An arginine juts from a helix of our target, with acidic side chains of the starting binder gathered around its positive charge. The target is an HPt domain-containing protein from Gemmiger, possibly just one domain of it, and the binder is a helical minibinder of 74 residues.

Here is the target: MEIQQICSLLEIDWQACVSRFSGNEGLYRRFLFRFPQDETWEQLARAWEQQDIPGVERGAHTLKGIAANLGLARLQADSAAVVDAVRAGRTEELPALMEQLTASCRLAREILSQPVD

And here is the starting design: SSLDEEFYKKVKEIGEDEAKQDPDFDPEKFVKEMRSIYENLKKENGSPDSPFIKALLKEIAEFLRDRRKKKKKQ

Folding the sequences together gives this model.
């Protein structure tokens, strides 16, 4: 899969991300493509399965930060929505919000696990 | 913060170790670049947590290792 296809599928602004890494495209690329190996998703999924709401907040907050630095805008927004709902005590919204977060996270992990030309 | 100081200290150590292996490597330029990246990430997201700092330091070290391997094949 080409970088342009990945950017289109994940809505990555490549120039903005490289600029955030002070023009070091190589370092940004390394950090981006290691995202599928990050354990935060499994930890968050486990917390949700166990109804560990503080653990859900911590995992979603970590994913929000990772997504922001990598330019994964959809994952960032979905992670932020979970964090905001927990902090506001709106736990009745969490099943739907976690479905959205799960979908965006799985999509990003799948796309970033593919071979890159 | 103490996490910021940890990052800056580790980056300096990484640069010094690389300079021992590559006489053309400029550790002061490297440290300046890495600090700039770190500050940009902080502006975007606030102060990073410890797992993020550890991941970033790991990727920096691996980036330098791969760069050195490419130079040896020339």
């Amino acid at each position: 899969m080409e970088i342009q296809q990945i950017c289109s599928l994940l809505e990555i602004d490549w120039q903005a991300c490289v600029s955030r890494f002070s023009g070091n495209e190589g370092l940004y690329r390394r950090f981006l493509f290691r995202f599928p190996q990050d354990e935060t998703w499994e930890q968050l999924a486990r917390a949700w399965e166990q109804q560990d709401i503080p653990g859900v907040e911590r995992g979603a907050h970590t994913l929000k930060g990772i997504a922001a630095n990598l330019g994964l805008a959809r994952l960032q927004a979905d992670s932020a929505a979970v964090v905001d709902a927990v902090r506001a005590g709106r736990t009745e919204e969490l099943p739907a919000l976690m479905e959205q977060l799960t979908a965006s996270c799985r999509l990003a992990r799948e796309i970033l696990s593919q071979p890159v030309d | 913060s103490s996490l910021d100081e940890e990052f800056y200290k580790k980056v300096k150590e990484i640069g010094e170790d690389e300079a021992k292996q590559d006489p053309d490597f400029d550790p002061e330029k490297f440290v300046k670049e890495m600090r700039s990246i770190y500050e940009n990430l902080k502006k975007e997201n606030g102060s990073p947590d410890s797992p993020f700092i550890k991941a970033l330091l790991k990727e920096i070290a691996e980036f330098l290792r791969d760069r050195r391997k490419k130079k040896k094949k020339q």

Every structure here is predicted, and every binding outcome is computed from those structures rather than measured. Binder helix 2 runs past target R20, F21, S22 and N69, while helix 3 faces target L27, R30, F31 and R34. Mutations are always in the binder, and each trial builds on the best design so far, the current lead.

We begin with Q21→R/S47→D, in helix 1 and a loop, where neither original residue keeps contact with the target. Predicted binding is essentially unchanged. The replacements stay out of the interface too, which probably explains it, and we keep the starting design.

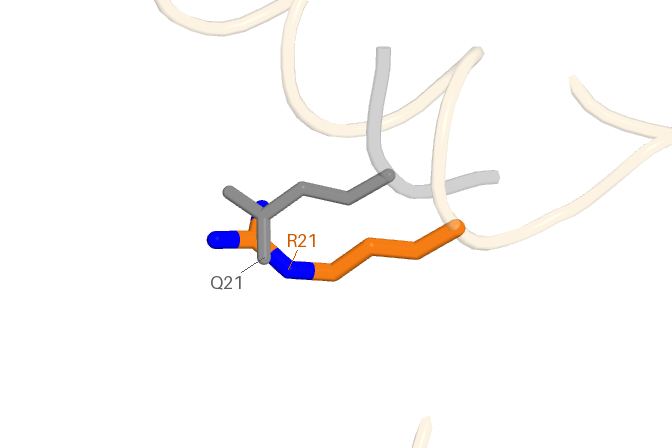
Q21→R, with the old side chain gray and the new one orange; target residues, blue in these close-ups, are too distant to appear here. In every panel, a dashed line is a polar contact in that particular model; the text counts only contacts that most of the models share.

Trial 2 is E33→A/I37→L, on helix 2. E33 hydrogen-bonds to target N24, and I37 rests against target F21. Predicted affinity is lower, so both mutations are dropped. Leucine still meets F21, but alanine cannot make the hydrogen bond. Either that loss or leucine's different shape could be responsible.

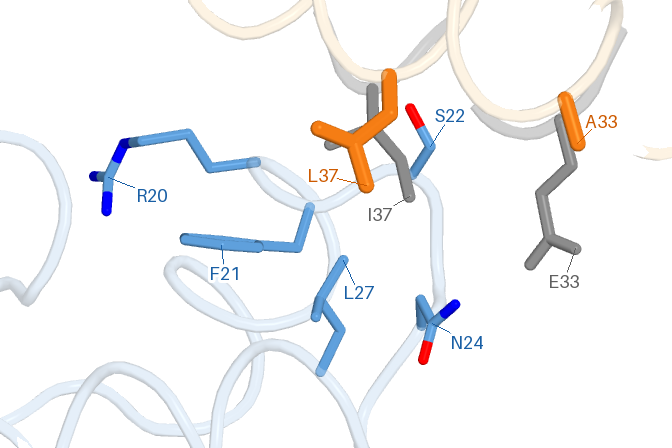
I37→L and E33→A beside target R20, F21, S22, N24 and L27.

Next comes I37→V/F63→N, changing the isoleucine at target F21 and a helix 3 phenylalanine lying across target G26, L27 and R30. Predicted binding is improved, and this becomes the current lead. Both replacements keep those contacts, and N63 hydrogen-bonds to target N24, while binder E33 lets go of it. A small amide may suit this partly polar patch, although the valine could also contribute.

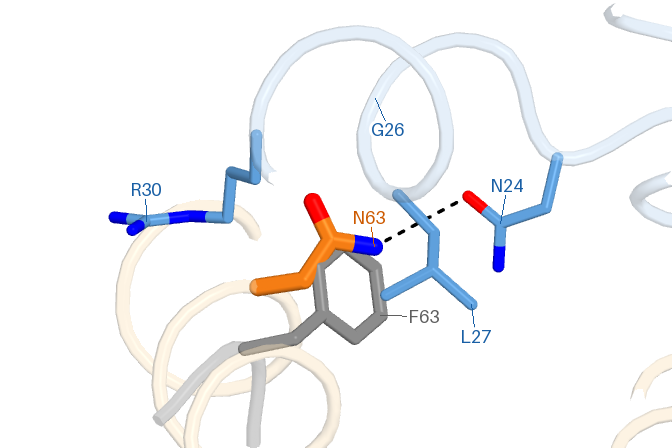
F63→N with target N24, G26, L27 and R30.

In trial 4, E33→Q/E62→A removes two negative charges. E33 now only grazes target S22, and E62, on helix 3, forms a salt bridge with target R30. The pair has higher predicted affinity and is carried forward. Q33 hydrogen-bonds to the backbone of S22, and A62 still leans on R30. Glutamine can donate a hydrogen bond where glutamate cannot, and the bridge may be dispensable because binder E59 and D66 already pair with R30.

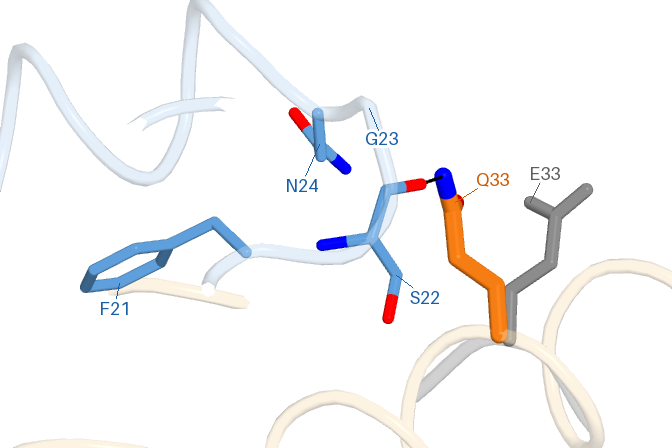
E33→Q near target F21, S22, G23 and N24.

Now take E44→D/E59→R/D66→T. On helix 2, E44 touches target A68; on helix 3, E59 bridges to target R30 and R34, and D66 to R30. Predicted binding is sharply reduced, and the current lead stays. The variant cannot be placed reliably, so we have no contacts to read. Repulsion is a plausible cause, since an arginine replaces an acid facing two arginines.

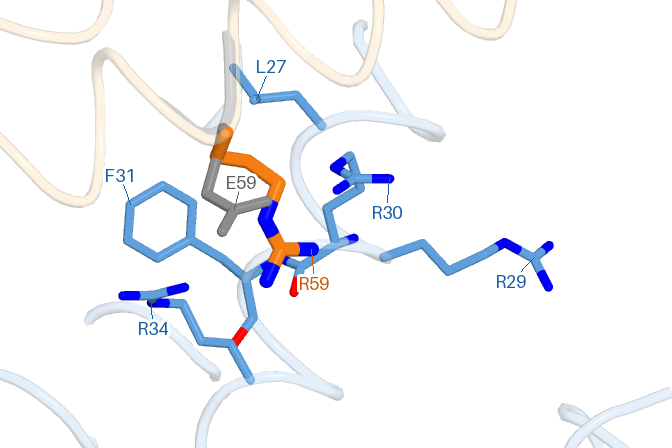
E59→R, overlaid on the current lead's pose, with target R30, F31 and R34.

Trial 6 combines E44→T/N45→A/K70→A. E44 sits against target A68, N45 touches target G65 and hydrogen-bonds to target N69, and K70, on helix 3, has no lasting partner. Predicted affinity is higher, and all three mutations are kept. T44 nestles among target R20, A68 and N69, while A45 retains only G65. Threonine's compact, branched shape may fit this spot better, but its effect is not isolated.

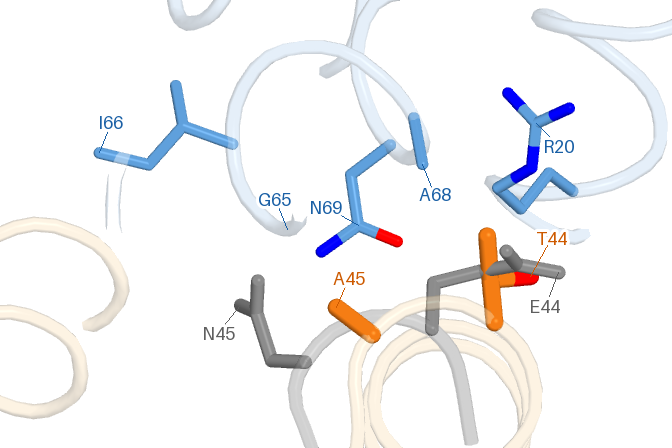
E44→T and N45→A among target R20, G65, A68 and N69.

Along helix 3, we try A55→M/A62→G/D66→E. A55 brushes target F31 and R34, A62 touches target R30, and D66 pairs with its charge. Predicted binding hardly moves, so the current lead stands. M55 reaches F31 and E66 keeps the salt bridge, but G62 nearly loses R30, and helix 2 gives up hydrogen bonds to target N24 and S22. Gains and losses may cancel.

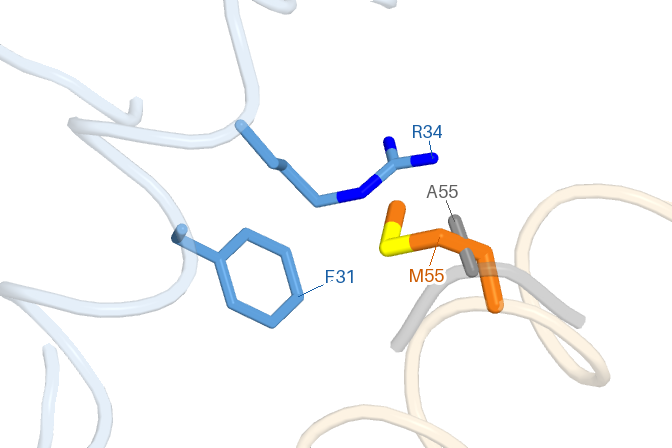
A55→M facing target F31 and R34.

Trial 8 is Q21→L/V31→L/K58→E, one mutation in each binder helix, all at residues without a persistent target contact. The result is improved predicted binding, and we adopt the set. The leucines remain out of contact, whereas E58 forms a salt bridge with target R34. Binder A55 also settles against R34, and E59 against target R30. The charge reversal is the likeliest explanation, though the leucines might help indirectly.

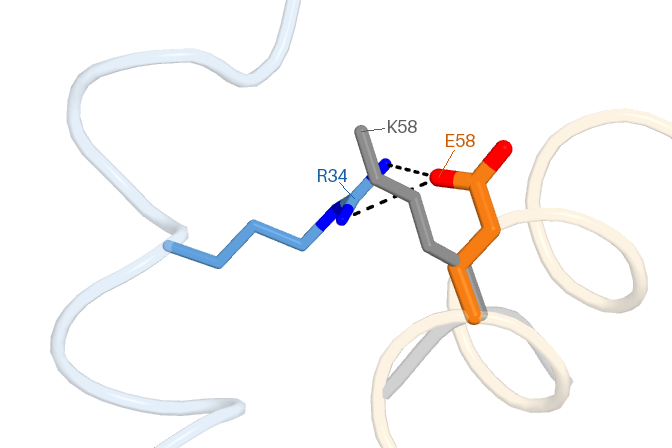
K58→E next to target R34.

Consider V37→M/E59→R/D66→N. V37 touches target F21 and hydrogen-bonds through its backbone to target S22. E59 lies over target F31 and bridges to R30 and R34, while D66 pairs with R30. Predicted affinity is far lower, and the set is discarded. No dependable bound arrangement emerges. As in trial 5, reversing one acid and neutralizing another probably spoils the charge match.

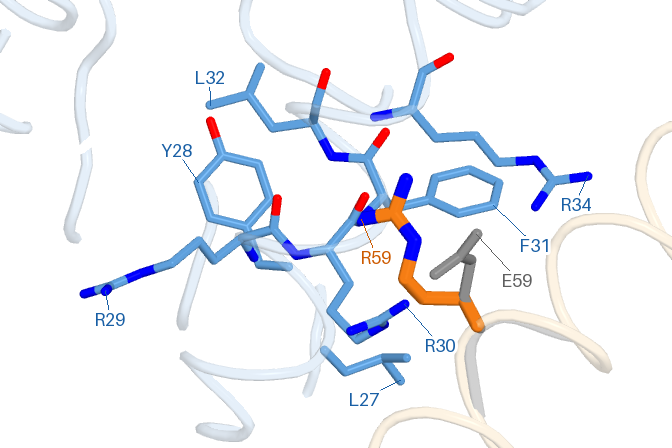
E59→R, superimposed on the current lead's pose, near target L27, R30, F31 and R34.

Trial 10 brings A45→S/F52→T/A55→F, at residues touching target G65, F31 and R34, respectively. Predicted binding is reduced, and none is kept. S45 adds a hydrogen bond to target N69 and F55 covers F31 and R34, but T52 falls out of contact and binder E58 loses its salt bridge. A ring at 55 apparently does not make up for those losses.

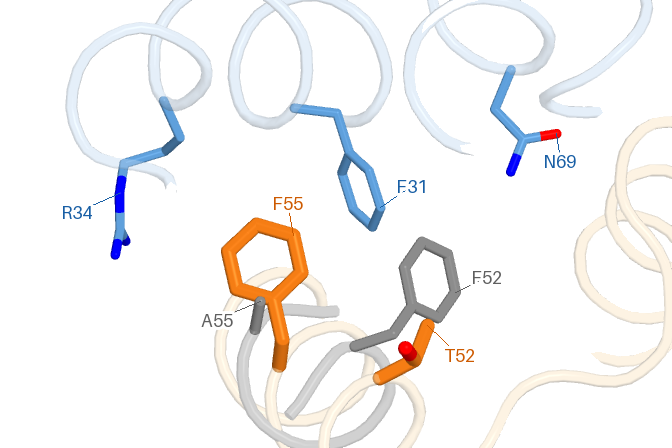
A55→F and F52→T with target F31, R34 and N69.

With V37→L/A62→E/N63→Y, three side chains grow. V37 meets target F21 and S22, A62 meets target R30, and N63 touches target L27 while hydrogen-bonding to N24. Lower predicted affinity leaves the current lead in place. L37 adds contact with L27 and Y63 spreads across the patch, but the N24 bond from 63 disappears and E62 scarcely reaches R30. Together with trial 3, this suggests that smaller residues suit 37 and 63.

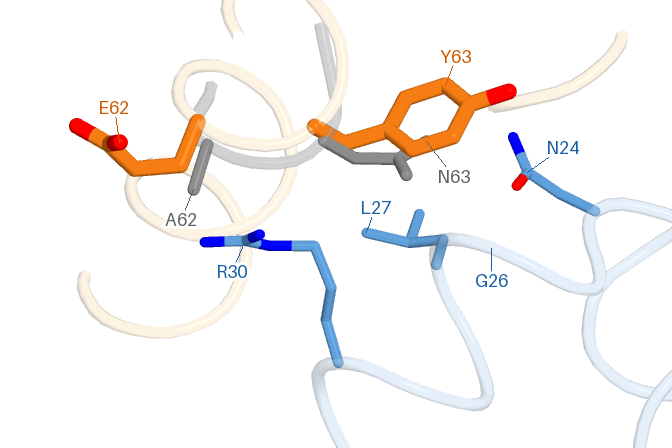
N63→Y and A62→E beside target N24, G26, L27 and R30.

Trial 12 is L56→V/E59→Q. Both original helix 3 residues lie against target F31, and E59 also bridges to target R30 and R34. Here predicted binding is greatly reduced, and the pair is rejected. Both replacements still touch F31, but the salt bridges from 59 vanish, and binder F52 slips off that ring. Glutamine has nearly glutamate's shape, which points to charge, though the shorter valine may share the blame.

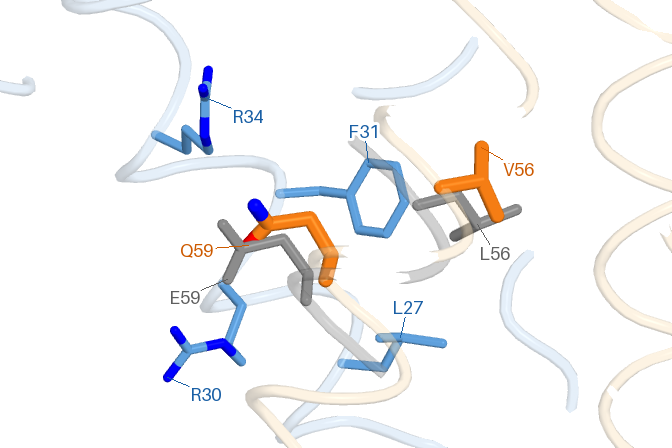
E59→Q and L56→V against target L27, R30, F31 and R34.

Then F52→I/I60→L exchanges hydrophobic residues on helix 3, where F52 contacts target F31 and I60 contacts target L27. Predicted affinity is much lower, so neither stays. L60 keeps L27, but I52 meets target I66 instead of F31, and binder V37 and N40 lose their hydrogen bonds to target S22. Shape seems to matter beyond hydrophobicity, perhaps by setting how both helices sit.

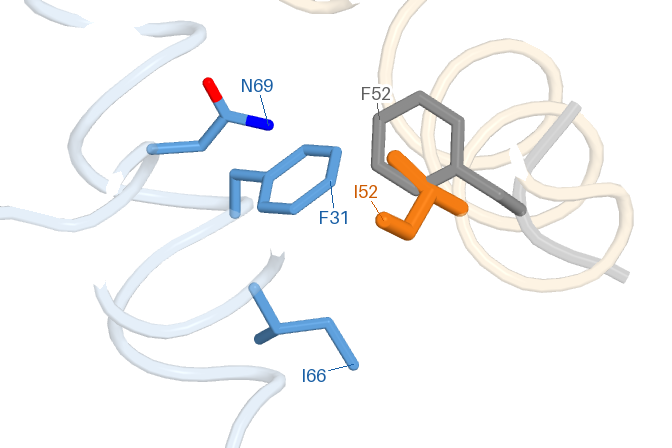
F52→I among target F31, I66 and N69.

Trial 14 pairs L41→V/E58→R. L41, on helix 2, fits among target R20, F21 and N69, and E58 bridges to target R34. This reduces predicted binding, and we retain the current lead. V41 reaches only N69, while R58 puts a positive charge near R34. Lost packing and repulsion are both reasonable causes.

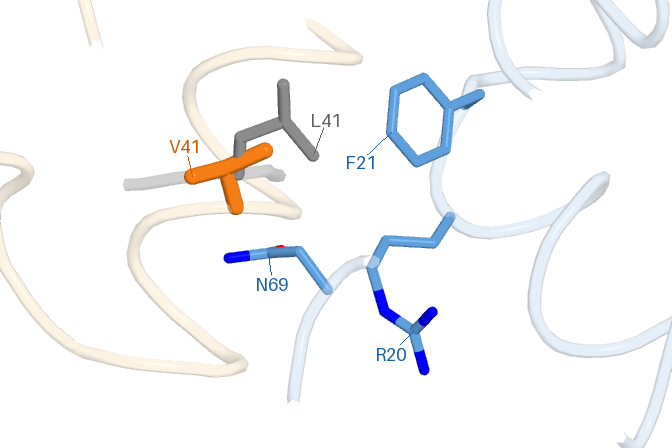
L41→V with target R20, F21 and N69.

We turn to V37→I/E59→A, altering the valine at target F21 and S22 and the glutamate between target R30 and R34. The variant comes out lower in predicted affinity and is set aside. I37 touches F21 and S22 without the backbone hydrogen bond, and A59 touches target R30 and F31 without any salt bridge. The missing charge again looks relevant, though a larger residue at 37 may cost something too.

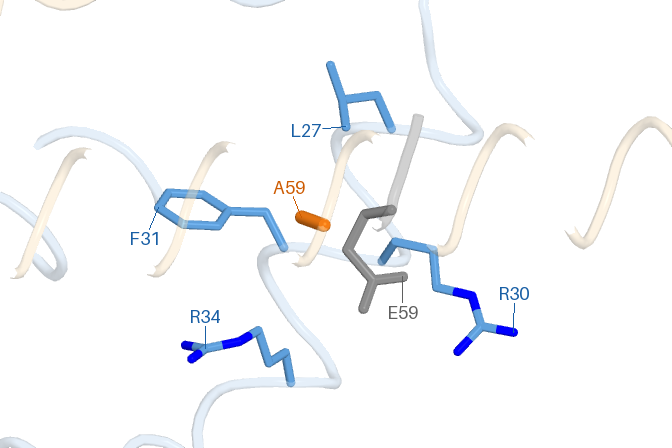
E59→A facing target L27, R30, F31 and R34.

In trial 16, the mutations are Q33→M/L56→Q. Q33 hydrogen-bonds to target N24 and the backbone of S22, and L56 rests on target F31. Predicted binding is strongly reduced, and both are left behind. M33 touches S22 without those bonds, Q56 sets an amide against F31, and binder V37 and N40 lose their bonds to S22. Each side chain probably now has the less suitable polarity for its surroundings.

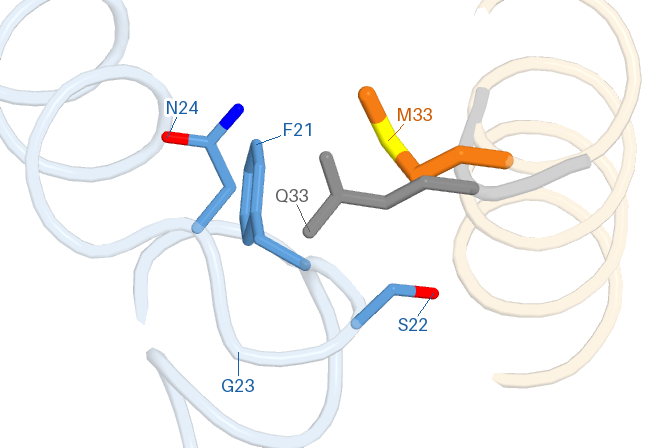
Q33→M alongside target F21, S22, G23 and N24.

Trial 17 is N40→D/A45→K/D66→N. On helix 2, N40 hydrogen-bonds to target S22 and the backbone of R20, and A45 sits on target G65; D66 pairs with target R30. Predicted affinity is far lower, and the current lead holds. The binder's placement is too uncertain for contacts to explain this. Aspartate's inability to donate a hydrogen bond, lysine's bulk and the lost charge at 66 are all candidates.

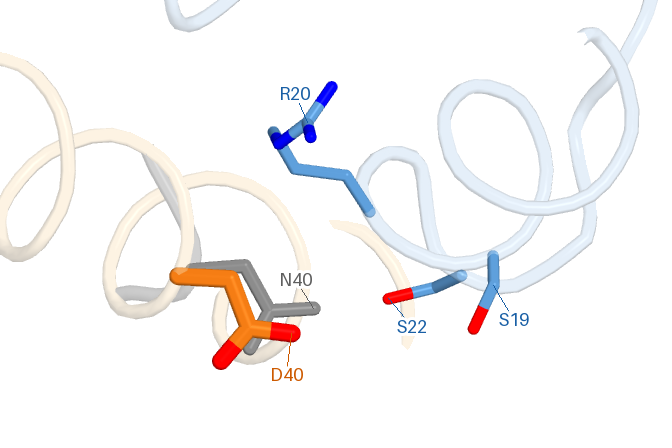
N40→D, laid over the current lead's pose, with target S19, R20 and S22.

The best design overall is therefore the one from trial 8, with much higher predicted affinity than the start. It carries Q21→L/V31→L/E33→Q/I37→V/E44→T/N45→A/K58→E/E62→A/F63→N/K70→A.

Its sequence is: SSLDEEFYKKVKEIGEDEAKLDPDFDPEKFLKQMRSVYENLKKTAGSPDSPFIKALLEEIAANLRDRRKAKKKQ

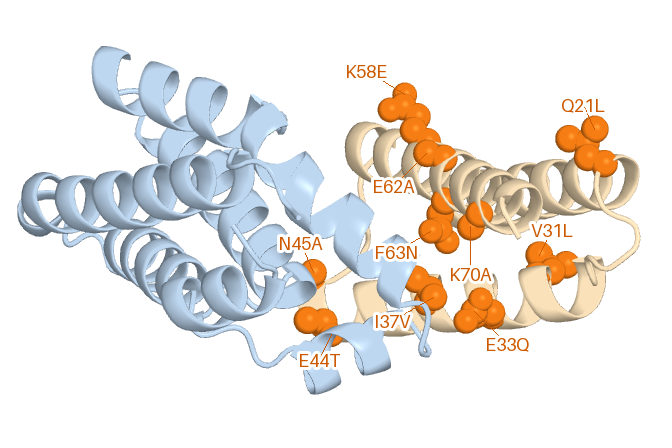
The final complex, with the target pale blue, the binder pale orange and side chains that differ from the start as orange spheres.

So what does this target want? Every trial changes several residues, so single-position preferences remain inferences. The predictions favor acids at binder positions 58, 59 and 66, facing target R30 and R34, with alanine sufficient at 62. Beside them, they favor hydrophobic side chains of particular shapes: F52 and L56 on target F31, M34 and I60 on target L27, and V37 and L41 on target F21.

Around the target's stretch from R20 to N24, they favor neutral hydrogen-bonding residues, namely binder Q33, S36, N40 and N63. Compact T44 and A45 suit the surface near target G65, A68 and N69. The predictions argue against positive charge at 58 or 59, removing the acid at 59, adding bulk at 37 or 63, and shrinking the hydrophobic residues at 41, 52 and 56 or making the latter two polar.